The target is a TusA-related sulfurtransferase from Bacillota, and the sequence shown may be one domain of it. The binder is a 92-residue helical miniprotein.

Target sequence: MKTVDCLGDMCPIPIIKTRKALKKTEPGETIKVITDHSCVLEAIKSNFKKCNITHEEVINGIWEISITKN

Starting binder sequence: GNESLLPNSPAGVRMMRRMTLEWMRKRNKNVLEYAKKSKKARPYVKKILKIIKKVDAAEGASLAEILKIEAELKKVMLEVIEIAKAEKRAAQ

The predicted pose of the binder on its target:
Amino acid sequence: MKTVDCLGDMCPIPIIKTRKALKKTEPGETIKVITDHSCVLEAIKSNFKKCNITHEEVINGIWEISITKN
Amino acid sequence: GNESLLPNSPAGVRMMRRMTLEWMRKRNKNVLEYAKKSKKARPYVKKILKIIKKVDAAEGASLAEILKIEAELKKVMLEVIEIAKAEKRAAQ
């Protein structure tokens, strides 16, 4: 399982990093994206609609976004 | 024209510097607060405080130097985040 560090990153950087990580990801495999910018979740949902996407606020103001490639 | 707000202009660099420091401070505060409350994460408090002091001392530092300190802090913060995830799962 791969974690993509997007702490401090503004759009579009998290999308670029996520796309790069997903290229190396097998179908059914999950990657995690860590972000402290709340807009990143909607941006990921918009850009990767074919993936199953869940999220969790792990610490105040810090989110983990789980993306499963189909 | 008025190019002072372009990313590579002196004003643009100052603005990027200020924004980066503001985000670092907000995130540092939240991670530190968690680390103080968690028995497993508490050993990281001293390390986080040491790096925060580097950020405070870097008021006159270049953006590149500030981002180097941020990278050091990110490593510690990712470890605290993993502890927080495990503690959340244990608590249901």
């Amino acid at each position: 399982m791969k974690t993509v560090d997007c702490l401090g990153d503004m759009c579009p950087i998290p999308i670029i990093k996520t796309r790069k990580a997903l290229k190396k990801t097998e179908p059914g495999e999950t990657i995690k994206v860590i972000t402290d910018h709340s807009c990143v979740l909607e941006a990921i949902k918009s850009n990767f609609k074919k993936c199953n996407i869940t999220h969790e606020e792990v610490i105040n103001g810090i989110w983990e976004i789980s993306i499963t490639k189909n | 024209g008025n190019e002072s707000l372009l990313p590579n202009s002196p004003a643009g660099v100052r603005m990027m510097r200020r924004m980066t420091l503001e985000w670092m401070r907000k995130r540092n505060k939240n991670v530190l607060e968690y680390a103080k409350k968690s028995k497993k994460a508490r050993p990281y408090v001293k390390k986080i405080l040491k790096i925060i002091k580097k950020v405070d001392a870097a008021e006159g530092a270049s953006l590149a130097e500030i981002l180097k300190i941020e990278a050091e802090l990110k490593k510690v913060m990712l470890e605290v985040i993993e502890i927080a995830k495990a503690e959340k799962r244990a608590a249901q």

The effect of every edit below is read from how a structure prediction model scores the interface, so poses and outcomes alike are computed, not measured.

The starting binder lays two helices, 1 and 3, on the target. On helix 1, W23 rests on the target's H37, R27 pairs with the acidic D36, N30 hydrogen-bonds to the backbone of N60, and Y34 covers I59. On helix 3, L78 sits among the target's D5, L7 and I34, with K74 and M77 beside it at L7. Further along, I81 meets I62, A84 meets I59, and K85 and K88 form salt bridges with E64 and E56. Two binder residues sit near target residues of their own charge: E82 by E64, and R89 by K32.

## Step 1: K36R + E87D

K36 is on helix 1 and E87 on helix 3, and each edit keeps the residue's charge. If the starting sequence takes both, does the binder hold the target more firmly?

Yes, more firmly, by a plain margin in the prediction, so both edits are carried forward. Neither position has a steady target contact before or after. What changes is W23, which leaves the target's H37 for L7 and G8 and gains a hydrogen bond to D36, while N30 loses its contact with N60. The contacts don't show how the two edits would cause this.

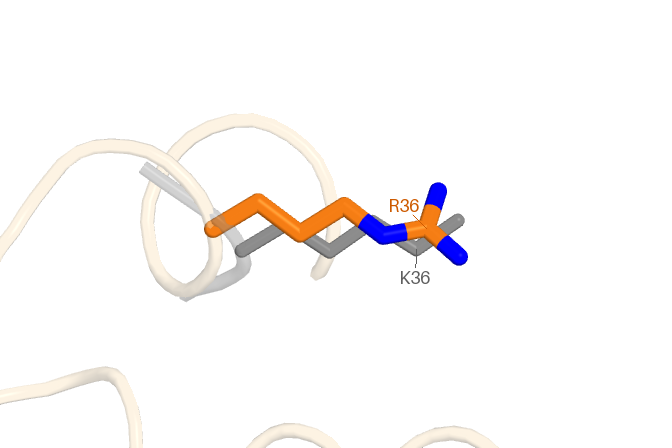
Close-up of K36R, with the old side chain in gray and the new one in orange; target residues are blue in these views, but none is close enough to be drawn here. The close-ups each come from a single predicted structure, whose polar contacts are dashed; the description keeps to bonds found in a majority of the models.

## Step 2: N30V + L78F

N30 is on helix 1 near the target's I59 and N60; L78 is on helix 3 among D5, L7 and I34. Tag the N30V + L78F variant with one of: better, worse, tie.

Better, and by a large predicted margin; it becomes the parent sequence. V30 keeps only light contact with I59 and N60. F78 touches the same three target residues as L78 did, and nearby K74 gains a salt bridge with D5. W23 no longer rests against D36. A likely reason is that the larger aromatic ring fills more of the greasy surface at L7 and I34, though this pair alone can't separate F78 from V30.

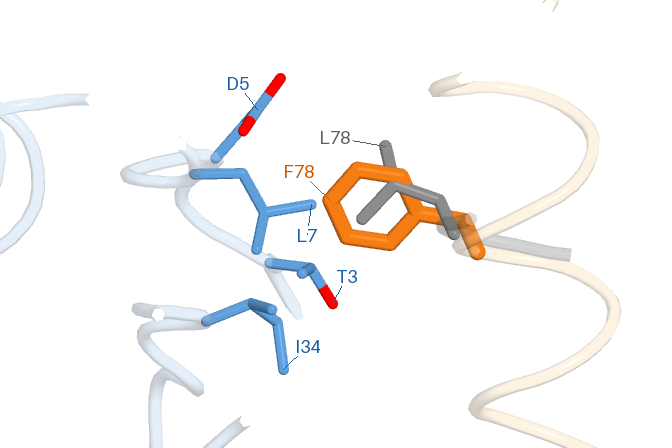
Close-up of L78F with the target's T3, D5, L7 and I34.

## Step 3: R27K + V80L

R27 is on helix 1 facing the target's D36, and V80 is on helix 3 at the edge of I59. Would R27K + V80L hurt how this binder sticks to the target?

No, it is predicted to help, plainly though not hugely, and both edits are kept. K27 holds the same salt bridge with D36, and L80 still only grazes I59. Elsewhere, W23 again rests against D36 and I81 reaches the target's I34. Both edits preserve the character of the side chain, which may be why nothing is lost, but the contacts don't say which one helps.

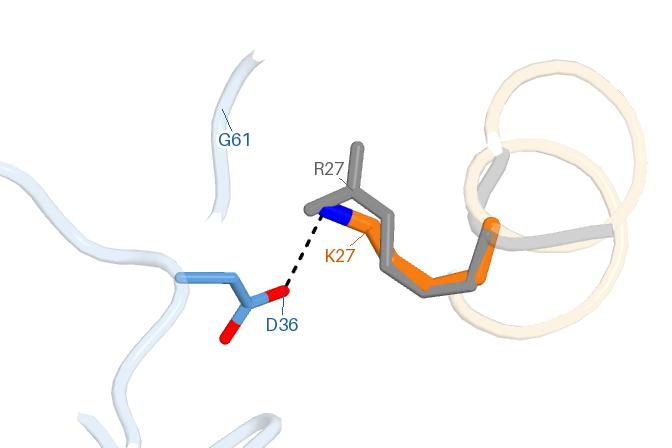
Close-up of R27K with the target's D36 and G61.

## Step 4: V30S + F78L

In the parent sequence, F78 touches the target's T3, D5, L7 and I34, while V30 lies lightly against I59 and N60. Is the V30S + F78L variant a weaker or stronger partner for the target?

Weaker, it appears, and by a large predicted margin, so the parent sequence stays. L78 keeps only I34 of the four residues F78 touched, and S30 keeps only a light touch on N60. Both new side chains are smaller, and serine is polar as well, so the binder probably buries less greasy surface. The two edits aren't separated here.

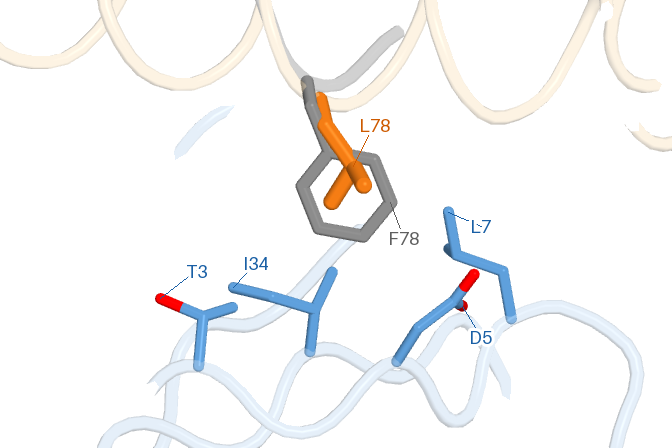
Close-up of F78L with the target's T3, D5, L7 and I34.

## Step 5: W23H + K27R

W23 covers the target's L7, G8 and D36 and hydrogen-bonds to D36; K27 pairs with the same D36. With W23H + K27R, would the binder hold on more firmly?

No, far less firmly, according to the model, and the parent sequence stays. H23 keeps G8 and the hydrogen bond to D36 but loses its contact with L7. R27 does just what K27 did. F78 also loses T3, and I81 loses I34, while K88 gains a salt bridge with E56. Histidine is smaller than tryptophan, which probably leaves L7 less covered.

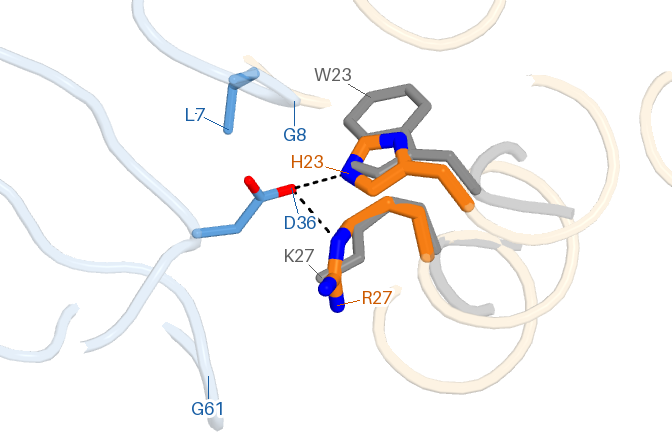
Close-up of W23H and K27R with the target's L7, G8, D36 and G61.

## Step 6: K27R + F78I

Here the arginine at 27 comes with isoleucine at 78, a greasy side chain without a ring. Tag the K27R + F78I variant: better, worse or tie?

Worse, by a large predicted margin, and it is set aside. R27 again keeps the salt bridge with D36. I78 holds on to the target's I34 but loses T3, D5 and L7, and K74 loses its salt bridge with D5. Isoleucine is greasy but smaller than phenylalanine, so size may matter at 78 as much as greasiness. K27R could still share the blame.

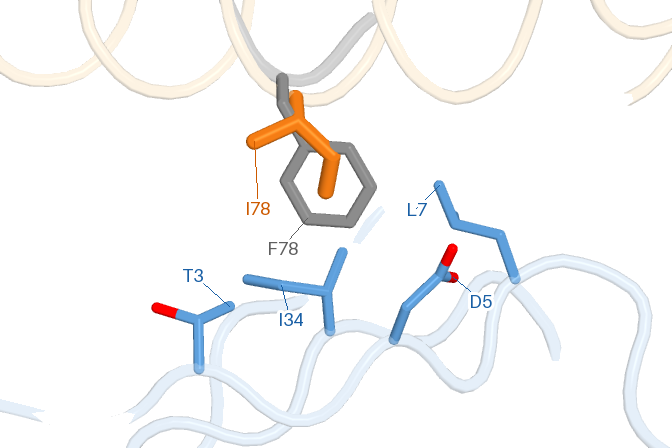
Close-up of F78I with the target's T3, D5, L7 and I34.

## Step 7: K74Y + F78K

K74 forms a salt bridge with the target's D5 and hydrogen-bonds to the backbone of L7. Would swapping in K74Y + F78K, which moves the lysine along the helix and puts a different ring at 74, hurt how this binder sticks?

Yes, it's predicted to hurt badly, and the parent sequence stays. Y74 reaches L7, G8 and D36, with a hydrogen bond to D36, and K78 forms its own salt bridge with D5. But W23 is displaced from all three of its target residues and returns to H37, and position 78 no longer touches T3 or I34. The new polar contacts don't seem to repay the lost greasy ones.

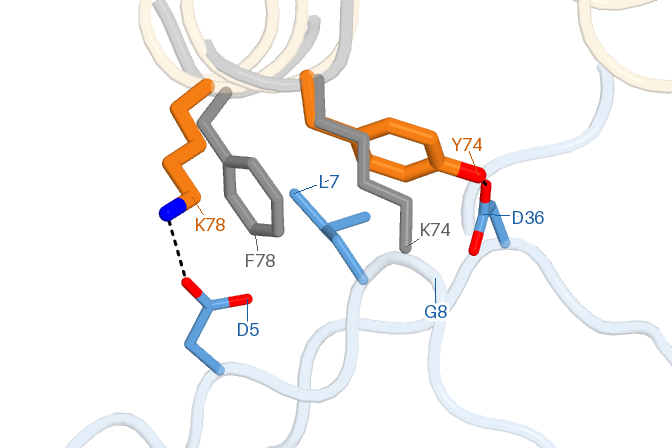
Close-up of K74Y and F78K, with the old binder laid onto the new pose and the target's D5, L7, G8 and D36 drawn.

## Step 8: R18M + K26A

R18 and K26 are both on helix 1, and each edit removes a positive charge. Is the R18M + K26A variant a weaker or stronger partner?

Apparently neither; the prediction is about level, and the parent sequence stays. Neither position has a steady target contact before or after, which fits the lack of effect.

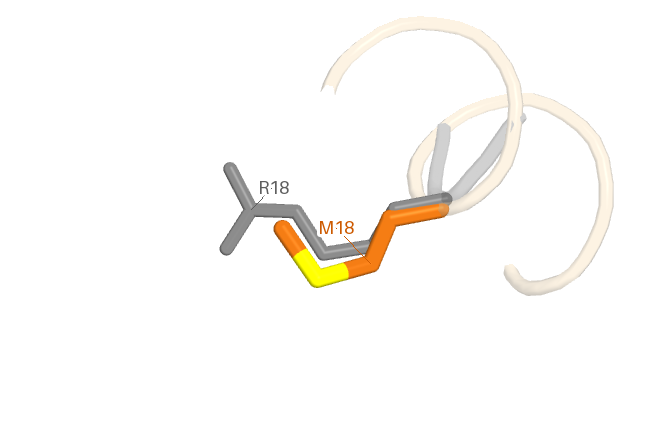
Close-up of R18M, where no target residue is close enough to be drawn.

## Step 9: F78L + A84K

A84 is a small residue on helix 3 resting on the target's I59. If F78L comes with a long, charged lysine at 84, does the binder grip more firmly?

No, less firmly, by a plain predicted margin, and the pair is dropped. K84 does well on paper, adding contact with V58 and a hydrogen bond to its backbone. L78, however, keeps only L7 and I34, and K88 loses V58 while gaining a salt bridge with E56. The smaller leucine is the likelier weak point, but A84K isn't cleared.

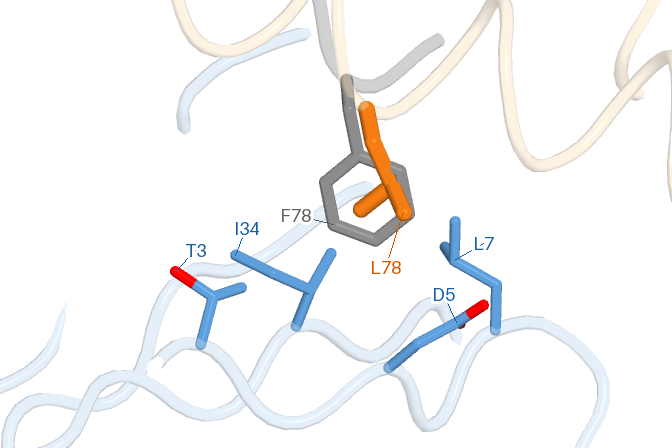
Close-up of F78L with the target's T3, D5, L7 and I34.

## Step 10: F78L + K85Q

K85 lies against the target's V58 and E64 and forms a salt bridge with E64, though K32, of like charge, is close by. Tag the F78L + K85Q variant: better, worse or tie?

Worse, with a large predicted drop, so the parent sequence stays. L78 loses only T3 this time. Q85 hydrogen-bonds to E64 but gives up V58, and being neutral it can't form the salt bridge. K88 also loses its hydrogen bond to the backbone of E57. Losing the charge pair probably adds to the harm, though the edits arrive together.

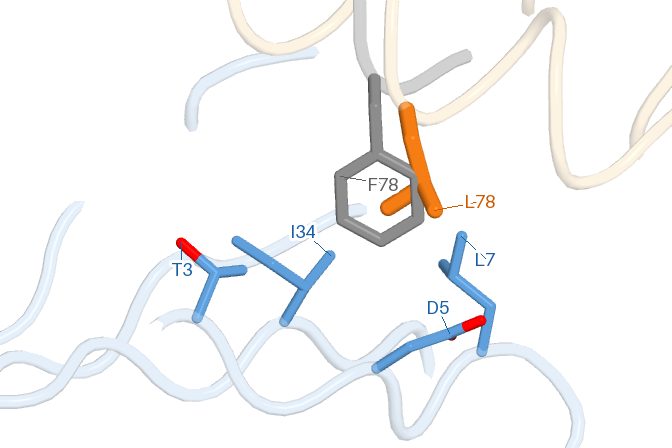
Close-up of F78L with the target's T3, D5, L7 and I34.

## Step 11: G1D + L5I

Both positions are in the loop before helix 1: G1 lies loosely near the target's L7, G8 and D9, and L5 rests on I13. Would G1D + L5I hurt the binder's hold?

No, likely no real effect, and the parent sequence stays. I5 still covers I13, as expected from a side chain of the same size and greasiness. D1 shifts to a faint contact with K17. Several helix 3 contacts drop out, including F78 with T3, yet the prediction hardly moves.

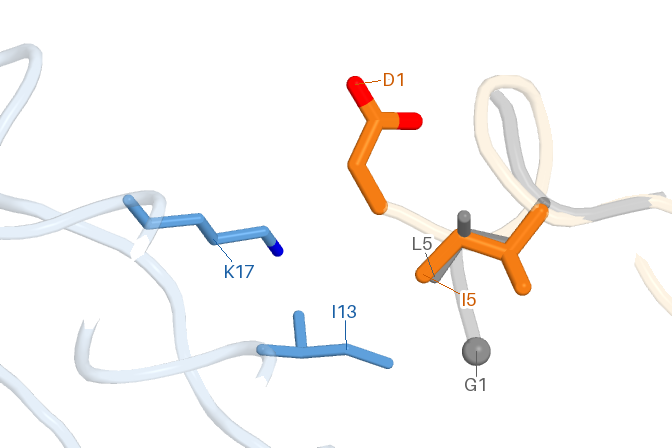
Close-up of G1D and L5I, with the old binder laid onto the new pose and the target's I13 and K17 drawn.

## Step 12: V30N + F78L

This pair puts the starting residues back at 30 and 78. Is the variant a weaker or stronger partner than the parent sequence?

Weaker, it appears, by a large predicted margin, and it is not kept. N30 regains a hydrogen bond to the backbone of N60, but L78 now has only faint contact with D5, L7 and I34. One hydrogen bond probably can't make up for that thinner greasy contact.

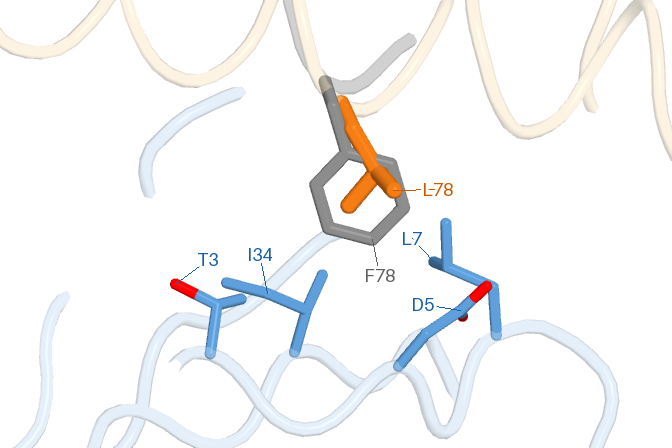
Close-up of F78L with the target's T3, D5, L7 and I34.

## Step 13: Y34I + L80A

Y34 on helix 1 covers the target's I59, and L80 on helix 3 grazes the same residue. With Y34I + L80A, would the binder hold the target more firmly?

No, far less firmly, the model suggests, and the parent sequence stays. Both new residues still reach I59, and I81 joins them there, but I81 lets go of the target's I34 and K88 loses V58. Both edits shrink the side chain, so I59 is probably less well covered. Which edit costs more is unknown.

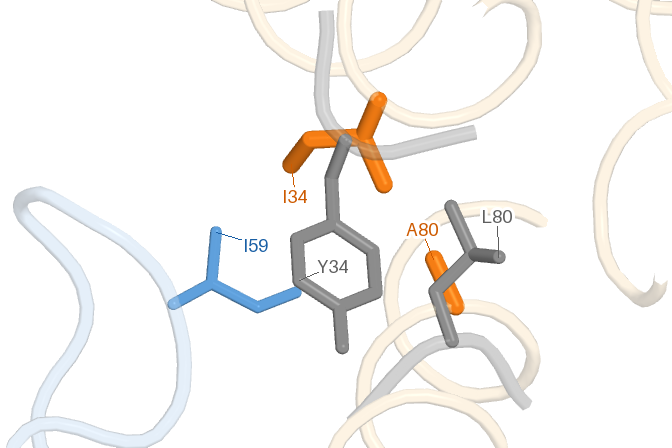
Close-up of Y34I and L80A with the target's I59.

## Step 14: E70K + F78L

E70, on helix 3, has no steady target contact. Tag the E70K + F78L variant: better, worse or tie?

Worse, by a plain predicted margin, so it goes no further. K70 comes only faintly near L7 and G8. L78 keeps D5, L7 and I34 but loses T3, and K74 loses some of its contact with D5. K88 gains a salt bridge with E56, which doesn't rescue the result. The smaller side chain at 78 again fits the loss.

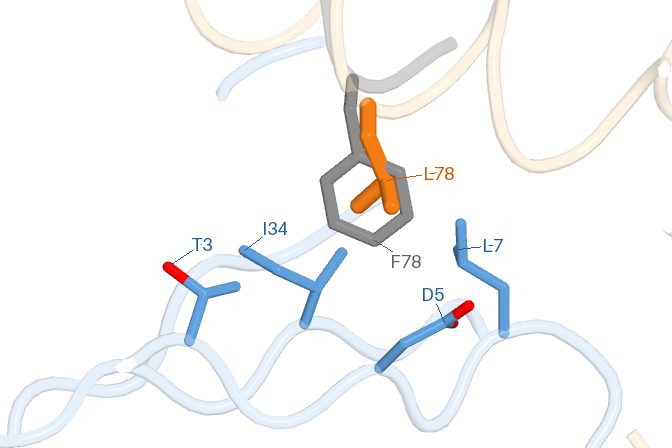
Close-up of F78L with the target's T3, D5, L7 and I34.

## Step 15: V30T + K74H

Would V30T + K74H, which puts a polar residue at 30 and a shorter, ring-bearing one at 74, hurt how this binder sticks?

Yes, it's predicted to hurt, plainly, and the parent sequence stays. T30 keeps the same light contacts as V30. H74 hydrogen-bonds to the target's D5 and still touches L7, but the salt bridge and the hydrogen bond to the backbone of L7 are gone. Histidine is usually mostly uncharged near neutral pH, so it probably suits acidic D5 less than lysine does.

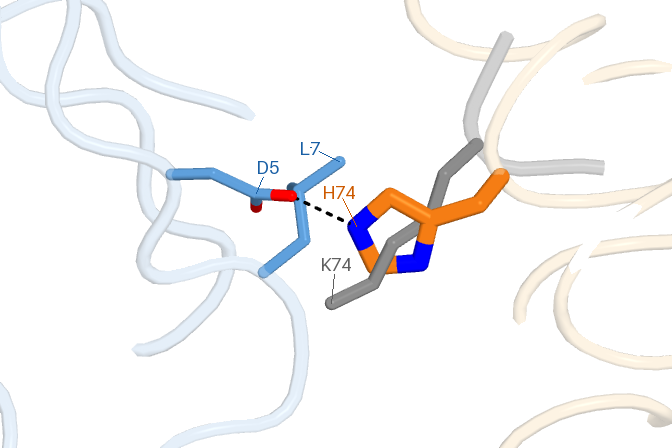
Close-up of K74H with the target's D5 and L7.

## Step 16: L5Y + M77W

M77, on helix 3, rests on the target's L7, and L5 covers I13. Is the L5Y + M77W variant, with two larger aromatic residues, a weaker or stronger partner?

Weaker, it appears, by a large predicted margin, and the parent sequence stays. Y5 still covers I13, and W77 even adds I62 to L7. Yet I81 loses I34 and K88 loses V58. Tryptophan's bulk may disturb its neighbors, but the contacts don't settle it.

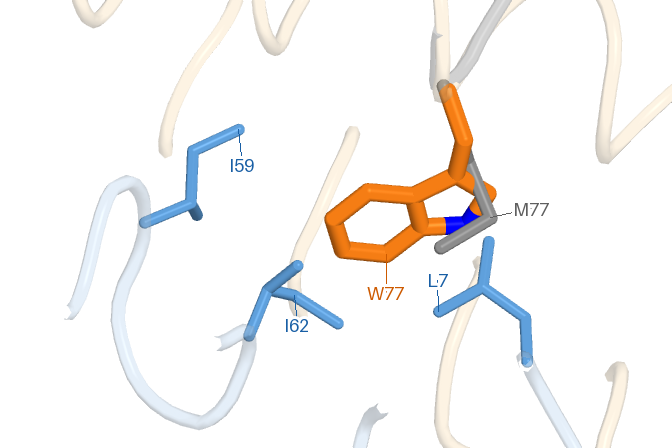
Close-up of M77W with the target's L7, I59 and I62.

## What this target wants from a binder

The best design overall is the parent sequence from step 3, which carries K36R, E87D, N30V, L78F, R27K and V80L. It is predicted to be far better than the start.

Final binder sequence: GNESLLPNSPAGVRMMRRMTLEWMRKKNKVVLEYARKSKKARPYVKKILKIIKKVDAAEGASLAEILKIEAELKKVMFELIEIAKADKRAAQ

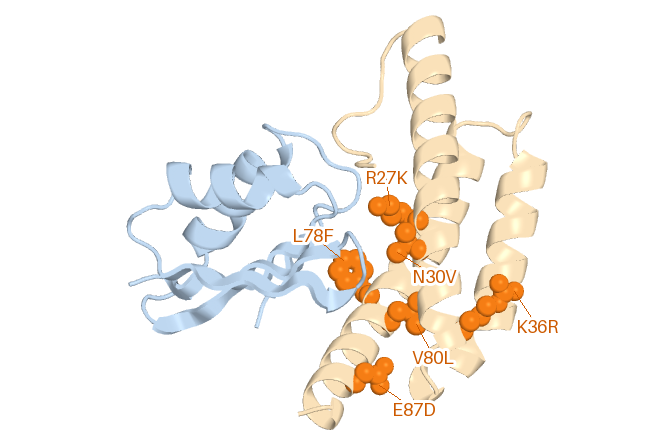
The whole final complex, with the target in pale blue, the binder in pale orange, and the side chains that differ from the start as orange spheres.

The predictions favor a large aromatic residue at 78, against the target's T3, D5, L7 and I34. Leucine, isoleucine and lysine there all come with losses, though always beside a second edit. They also favor tryptophan at 23, over L7, G8 and D36, and tyrosine at 34, over I59, each tested once and in a pair.

Around this greasy core, the target's acidic residues favor positive charge: lysine at 74 for D5, lysine at 85 for E64, and lysine or arginine at 27 for D36. Both keep that last salt bridge, and the lysine is in the best design. At 30, valine is in the best design, while serine, asparagine and threonine appear only in losing pairs, so a greasy residue looks safer there without being proven.

What to avoid is trading greasy contact for a few new polar ones, or assuming that more bulk always helps, as M77W with L5Y warns. Position 5 tolerates isoleucine in place of leucine, and positions 18 and 26, away from the target, seem free to vary. Contact alone isn't a full guide, since the gain from K36R + E87D comes from positions that don't touch the target.